Stepwise edits to a minibinder against the biotin carboxyl carrier protein

The target was the biotin carboxyl carrier protein of acetyl-CoA carboxylase.

Target sequence: MDLRKLKKLIDLVEESGISELELTEGEESVRISRQGQAVQQPQQYTIPQQPAPSIQSDTTTPTANVVKEDVVQESDNALTSPMVGTFYRSSSPEADPYVEVGSTVKKGDTLCIVEAMKLLNEIEADRDGTIKKILVENAQPVEFGEPLFIIE

Starting binder sequence: SRERAIRIVRRIQRELEEVEDPREILRILELLRERFRGRRELARLLTEIIRMYRRNLAKNEGKEELRRRMAAERAAAAARRRARRARGGGASQ

Here is the predicted structure of the unmutated complex.
Amino acid sequence: MDLRKLKKLIDLVEESGISELELTEGEESVRISRQGQAVQQPQQYTIPQQPAPSIQSDTTTPTANVVKEDVVQESDNALTSPMVGTFYRSSSPEADPYVEVGSTVKKGDTLCIVEAMKLLNEIEADRDGTIKKILVENAQPVEFGEPLFIIE
Amino acid sequence: SRERAIRIVRRIQRELEEVEDPREILRILELLRERFRGRRELARLLTEIIRMYRRNLAKNEGKEELRRRMAAERAAAAARRRARRARGGGASQ
Repeated sequence: MDLRKLKKLIDLVEESGISELELTEGEESVRISRQGQAVQQPQQYTIPQQPAPSIQSDTTTPTANVVKEDVVQESDNALTSPMVGTFYRSSSPEADPYVEVGSTVKKGDTLCIVEAMKLLNEIEADRDGTIKKILVENAQPVEFGEPLFIIE
Repeated sequence: SRERAIRIVRRIQRELEEVEDPREILRILELLRERFRGRRELARLLTEIIRMYRRNLAKNEGKEELRRRMAAERAAAAARRRARRARGGGASQ
């Protein structure tokens, strides 16, 4: 095992923790991340609290919710990618897809492959149902938590 | 927070792309999970990833050639997407 690489990763995690701390302080999540930022600086963080902002009609982070989520949020019936990688619909270039829209699946059935971290990772259904949609294309990059299938 | 833990995991994954041996990757993930046990959300995500990775490691024995063929398919797919974009403006002529 390369100890230099391990040390680099440990340092990276520790730095990320520090960045997280700074980010929380700078963004104050409580106030609009970016949003709070827009206001935070002028006010010197004196009143980053809710009193002023949240009371607006905004009520808040509609943003964090439905709005932009067009998407990506794990909806009730979405099966999501457990890692960052590349999505494949079949076990090999010559093979038929594991499933298609309309296929009936059972919990534990392999639905696709996500290639990540030097392995072909079989992604299994987490429930019984029918594939209503396949949200990504073969060989498309996917991110952690990205919806891949709608299963109902 | 969970979002921060997810960001850290994404960076870890990115750095692990340099590692060629999946067994070494698994070992590194395990060491990181143990080193950072005190960060509950991060440790929880790493535990889930390690469990899944270990399961797939056993299934991937002998599949290195298959991964190479899949990578070629990825490159071809990317080229097709690029070509579709380039022709999208002309195709309707």

All structures and binding outcomes described here were computed, not measured.

Step 1 was E18Y/R74T. Binder E18 formed a salt bridge with target K5, while binder R74 lay against target T86 and Y88 and paired with E115. In silico, affinity was on par with the starting design, which was retained. Y18 only grazed target K5, and T74 met target Y88 and A139. Both salt bridges appeared dispensable, unless new packing offset their loss.

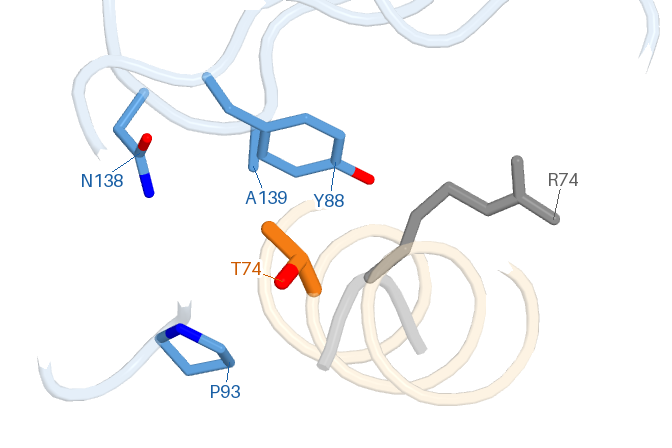
R74T near target Y88, P93 and A139, with the old binder overlaid on the new pose (old side chain gray, new orange, target residues blue). Each close-up shows one of several predicted models, with close polar atoms joined by dashes; the text counts only contacts that most of the models share.

Step 2 was M70F. Binder M70 sat among target Y88, S91, S92, P93 and L120, its backbone hydrogen-bonded to Y88. When the edit was introduced, predicted binding improved, making this the best design so far. F70 kept the same partners, so its rigid ring probably filled the site better than flexible methionine.

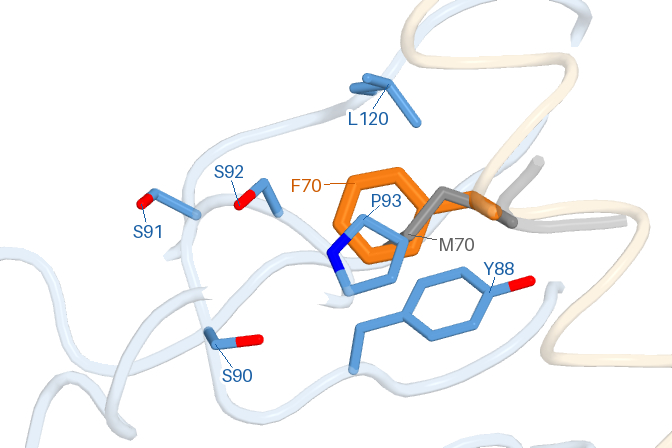
M70F among target Y88, S91, S92, P93 and L120.

Step 3, M52F, changed a helix 3 residue resting on target P82 and M83. The affinity prediction was an improvement over the best design so far, and the edit was kept. F52 additionally reached target N121 and I123, suggesting that the ring covered more of this largely nonpolar patch.

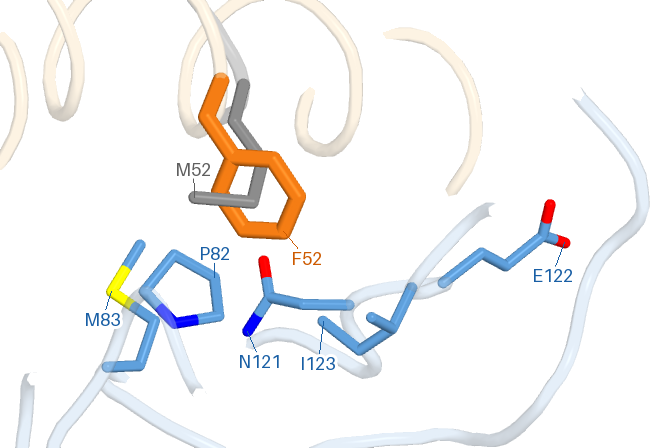
M52F beside target P82, M83, N121 and I123.

Step 4, E20D, shortened a loop residue in marginal contact with target K118. The edit was predicted to leave the binder about equally potent and was not kept. D20 remained acidic and peripheral, which probably explained the tolerance.

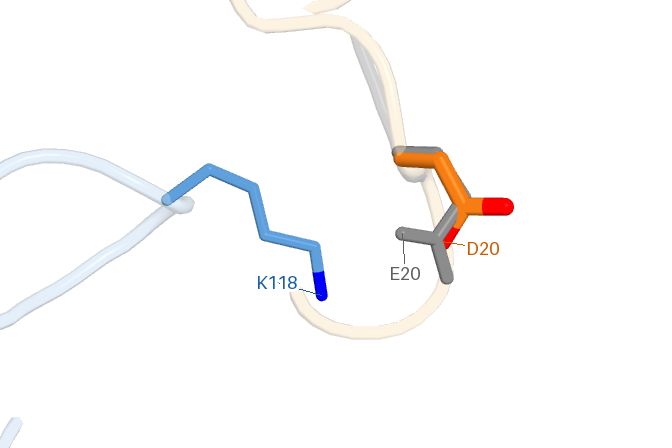
E20D near target K118.

Step 5 was I25L/K59M. Binder I25 touched target M117, and binder K59 formed salt bridges with target E122 and E124. In silico, affinity declined sharply relative to the best design so far, and the pair was discarded. L25 still touched target M117, whereas M59 merely rested against target E122. Losing the charge that complemented two acids was a likely cause, although neither edit was tested alone.

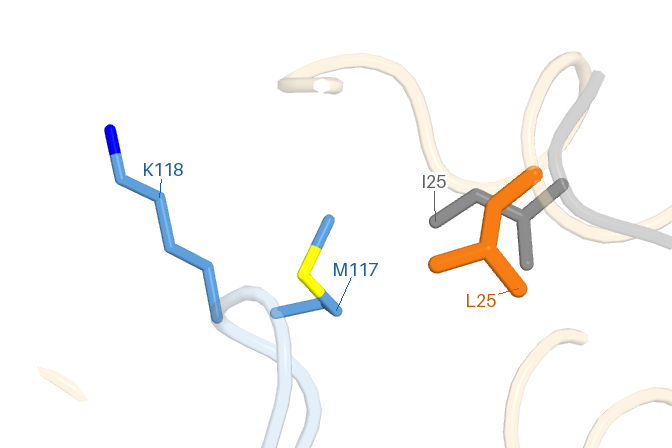
I25L beside target M117 and K118.

Step 6 was E17Q/I25Y. Binder E17 hydrogen-bonded to the backbone of target M117 and, through its own backbone, to K118; binder I25 lay against target M117. With these edits, predicted binding declined, and neither was kept. Q17 lost both bonds, while Y25 extended to target M83. Either the missing bonds or the bulk of tyrosine could have been responsible.

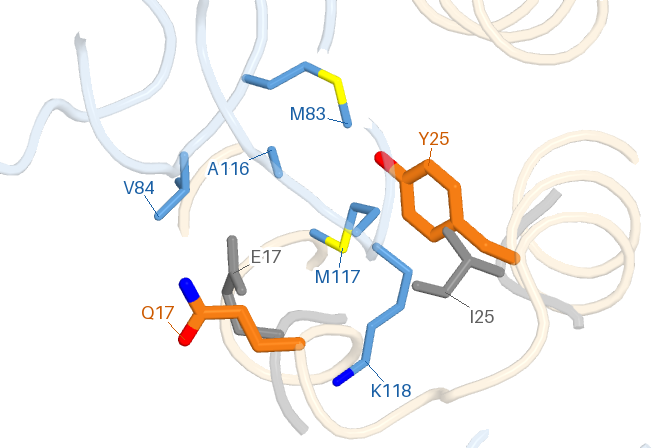
E17Q/I25Y near target M83, V84, M117 and K118.

Step 7 was N60W/F70H. Binder N60 touched target L119 and bonded to the L120 backbone, while binder F70 occupied the site around target Y88 and P93. The affinity prediction was a large decline, and the pair was rejected. W60 lost the backbone bond. H70 gained bonds to the target backbone at S90 and S91 but lost packing against S91 and P93. Either change may have spoiled a close local fit.

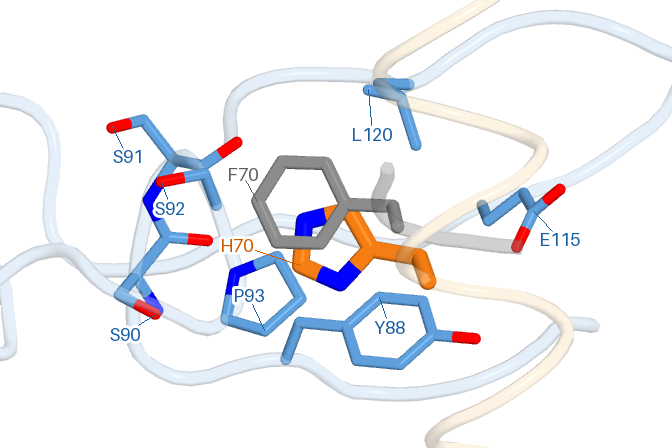
F70H among target Y88, S90, S91, P93 and L120.

Step 8 was I6V/E73M. Binder I6 contacted target F144, and binder E73 touched target Y88 and hydrogen-bonded to N138. The pair was predicted to render the binder more potent and was carried forward. V6 still met target F144, while M73 gave up the hydrogen bond and lay across target Y88 and P93. Methionine plausibly suited those rings better than glutamate, but the edits' contributions were not separated.

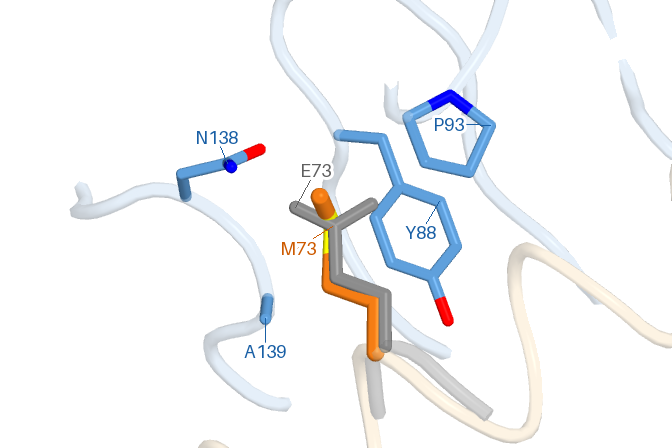
E73M near target Y88, P93 and N138.

Step 9, R74K, replaced the arginine that touched target T86 and paired with E115. In silico, affinity matched that of the best design so far, and arginine was retained. K74 reproduced both contacts, suggesting that either long cationic side chain could serve.

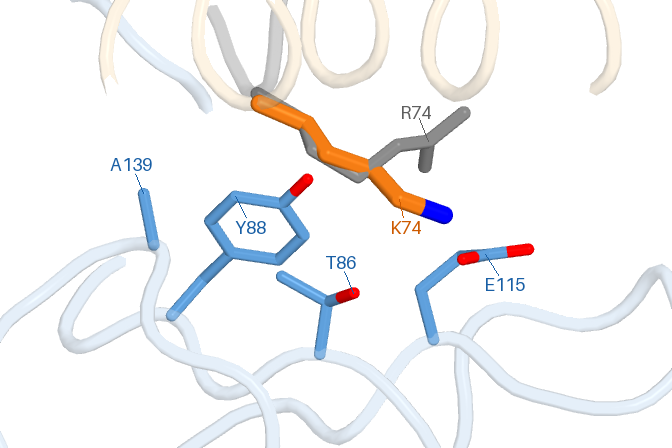
R74K beside target T86, Y88 and E115.

Step 10, P22E, altered a helix 2 proline lying against target K118 and L119. When it was introduced, predicted binding fell steeply, and the edit was dropped. E22 had the same partners, so the contacts did not explain the loss. Proline may have helped shape the beginning of the helix.

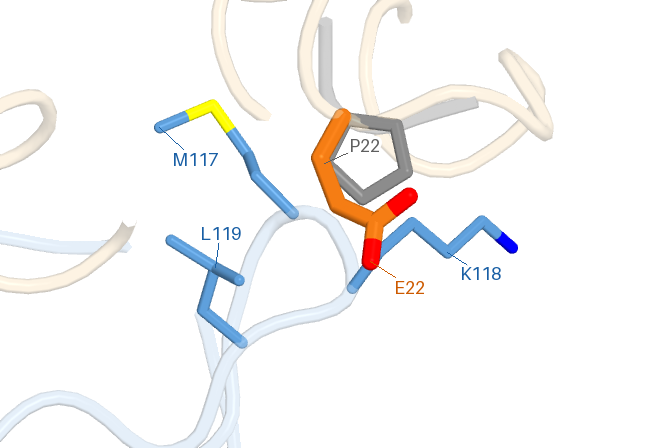
P22E beside target K118 and L119.

Step 11 was F52M/L66I. Binder F52 covered target P82, M83, N121 and I123, and binder L66 touched target S92 and L120. The affinity prediction was a large decline from the best design so far, which stood. M52 reached only target P82 and I123, and I66 lost target L120, so thinner packing at both sites was a likely cause.

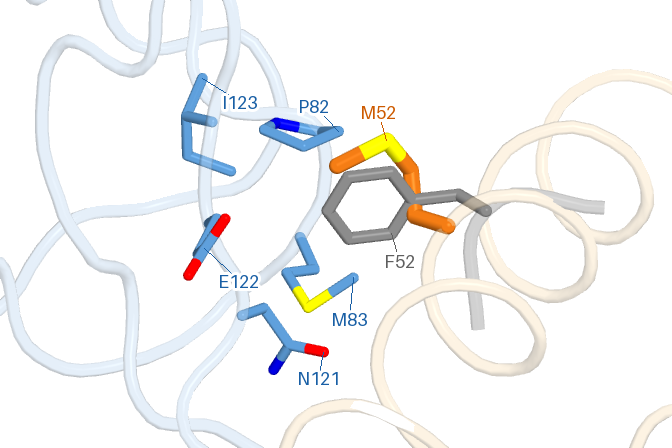
F52M near target P82, M83, N121 and I123.

Step 12, L16W, enlarged a helix 1 residue touching target L9 and M117. It was predicted to make the binder less potent and was set aside. W16 added contacts with target K5 and K118, but binder I12, E15 and E17 each lost an interaction. The large indole may have displaced its neighbors.

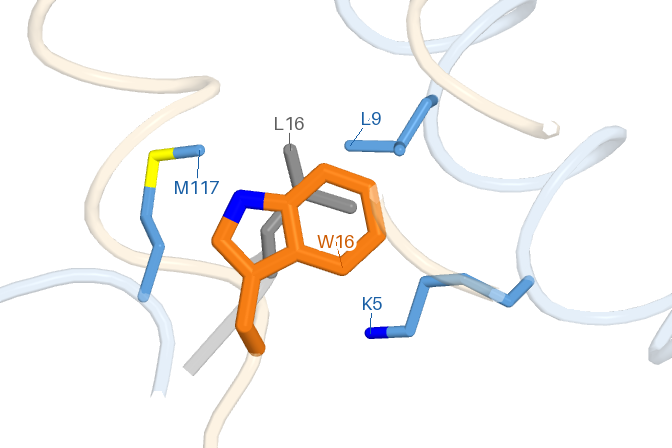
L16W among target K5, L9 and M117.

Step 13 was F52M alone, replacing the ring over target P82, M83, N121 and I123. In silico, affinity declined, and phenylalanine stayed. M52 lost target N121 and I123, mirroring step 3 and supporting the value of broader coverage. The steeper fall in step 11 suggested that L66I had carried its own cost.

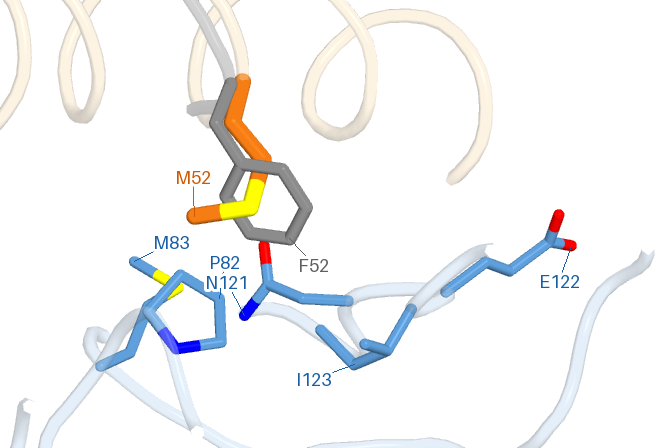
F52M beside target P82, M83, N121 and I123.

Step 14, E17D, shortened a residue that touched target M117 and hydrogen-bonded to M117 and K118. With this edit, predicted binding held steady, and it was not adopted. D17 preserved both bonds without the packing, which therefore seemed to contribute little.

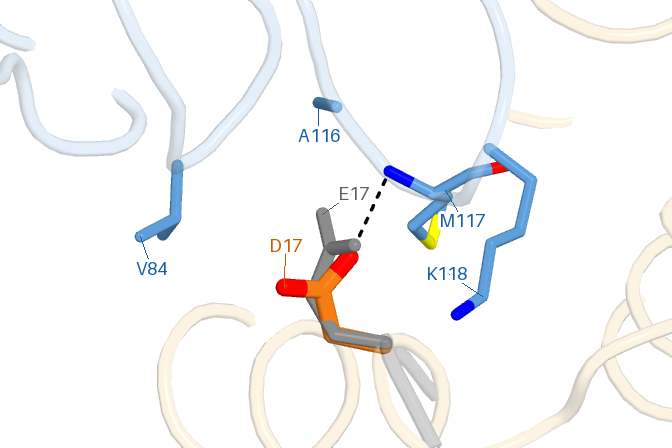
E17D near target V84, M117 and K118.

Step 15 was Y53P. Binder Y53 lay against target M83, M117 and L119 and bonded to the M117 backbone. The affinity prediction was a large decline, and the edit was rejected. P53 kept only a contact with target M117. Besides removing the ring and its hydrogen bond, proline probably strained helix 3.

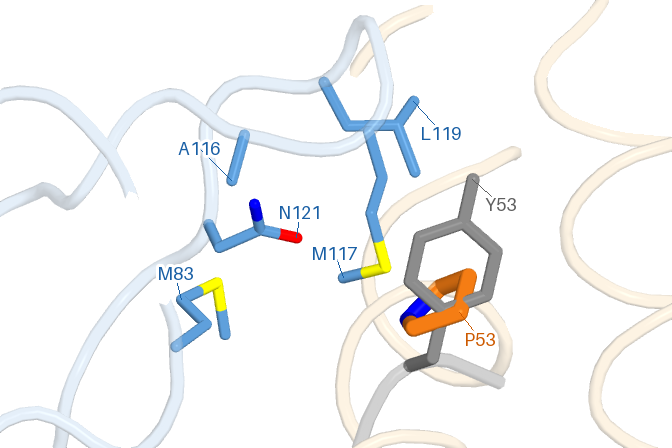
Y53P among target M83, M117 and L119.

Step 16 was E17A/I28M. Binder E17 engaged target M117 and K118 as before, and binder I28 touched target M1. The pair was predicted to render the binder more potent, and both edits were kept. A17 retained only its backbone bond to target K118, while M28 spanned target M1, D2 and K5. Methionine's longer reach may have helped, although a benefit from helix-favoring alanine could not be excluded.

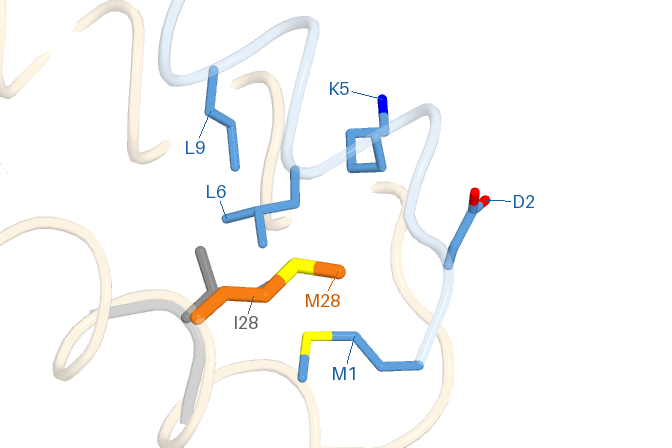
I28M beside target M1, D2 and K5.

Step 17, V19I, changed a loop residue whose backbone bonded to target K118. In silico, affinity was on par with the best design so far, and valine stayed. I19 kept the bond, as expected for an interaction made by the main chain.

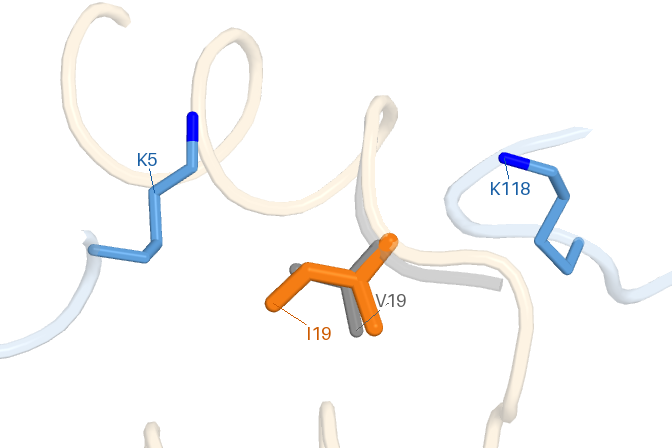
V19I near target K5 and K118.

Step 18 was R39M/F70W. Binder R39 only brushed target V13 and I18, while binder F70 filled the site around target Y88. When the pair was introduced, predicted binding declined, and it was discarded. M39 settled against target V13, but W70 lost the backbone bond to target Y88 and the contact with S91. Tryptophan may have been too large, though its effect was not isolated.

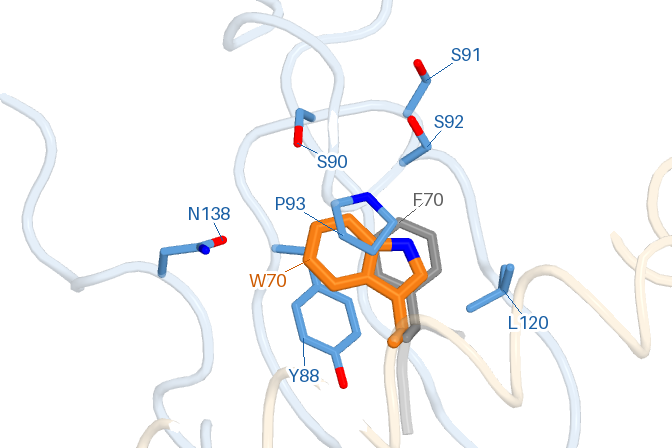
F70W among target Y88, S91, S92, P93 and L120.

The best design overall came from step 16 and carried I6V/E17A/I28M/M52F/M70F/E73M. It was predicted to bind far better than the starting design, with a confidently modelled interface.

Final binder sequence: SRERAVRIVRRIQRELAEVEDPREILRMLELLRERFRGRRELARLLTEIIRFYRRNLAKNEGKEELRRRFAAMRAAAAARRRARRARGGGASQ

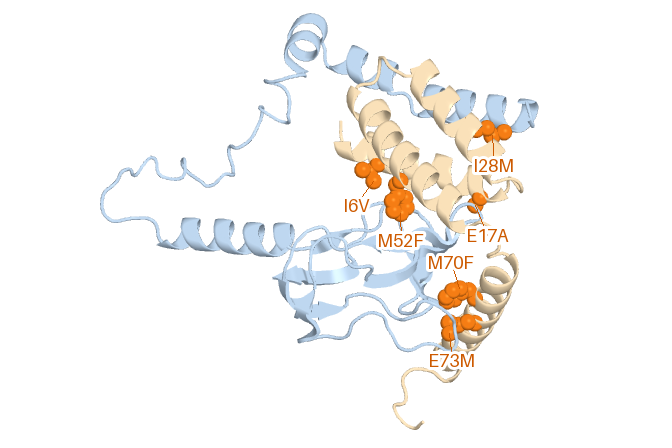
The final complex, with the target pale blue, the binder pale orange and side chains that differ from the start as orange spheres.

For this target, the predictions most clearly favored phenylalanine at two binder positions: 52, over target P82, M83, N121 and I123, and 70, among target Y88, P93 and L120. They also favored keeping binder L16, P22 and Y53 around target M117 to L119. Paired edits gave less direct support for methionine at binder 28 and 73, leucine at 66, a hydrogen-bonding asparagine at 60, and a positive charge at 59 facing target E122 and E124. Binder positions 17, 19, 20 and 74 tolerated conservative changes. The predictions disfavored tryptophan at binder 16, glutamate at 22 and proline at 53 and, less certainly, tyrosine at 25, tryptophan at 60, and histidine or tryptophan at 70.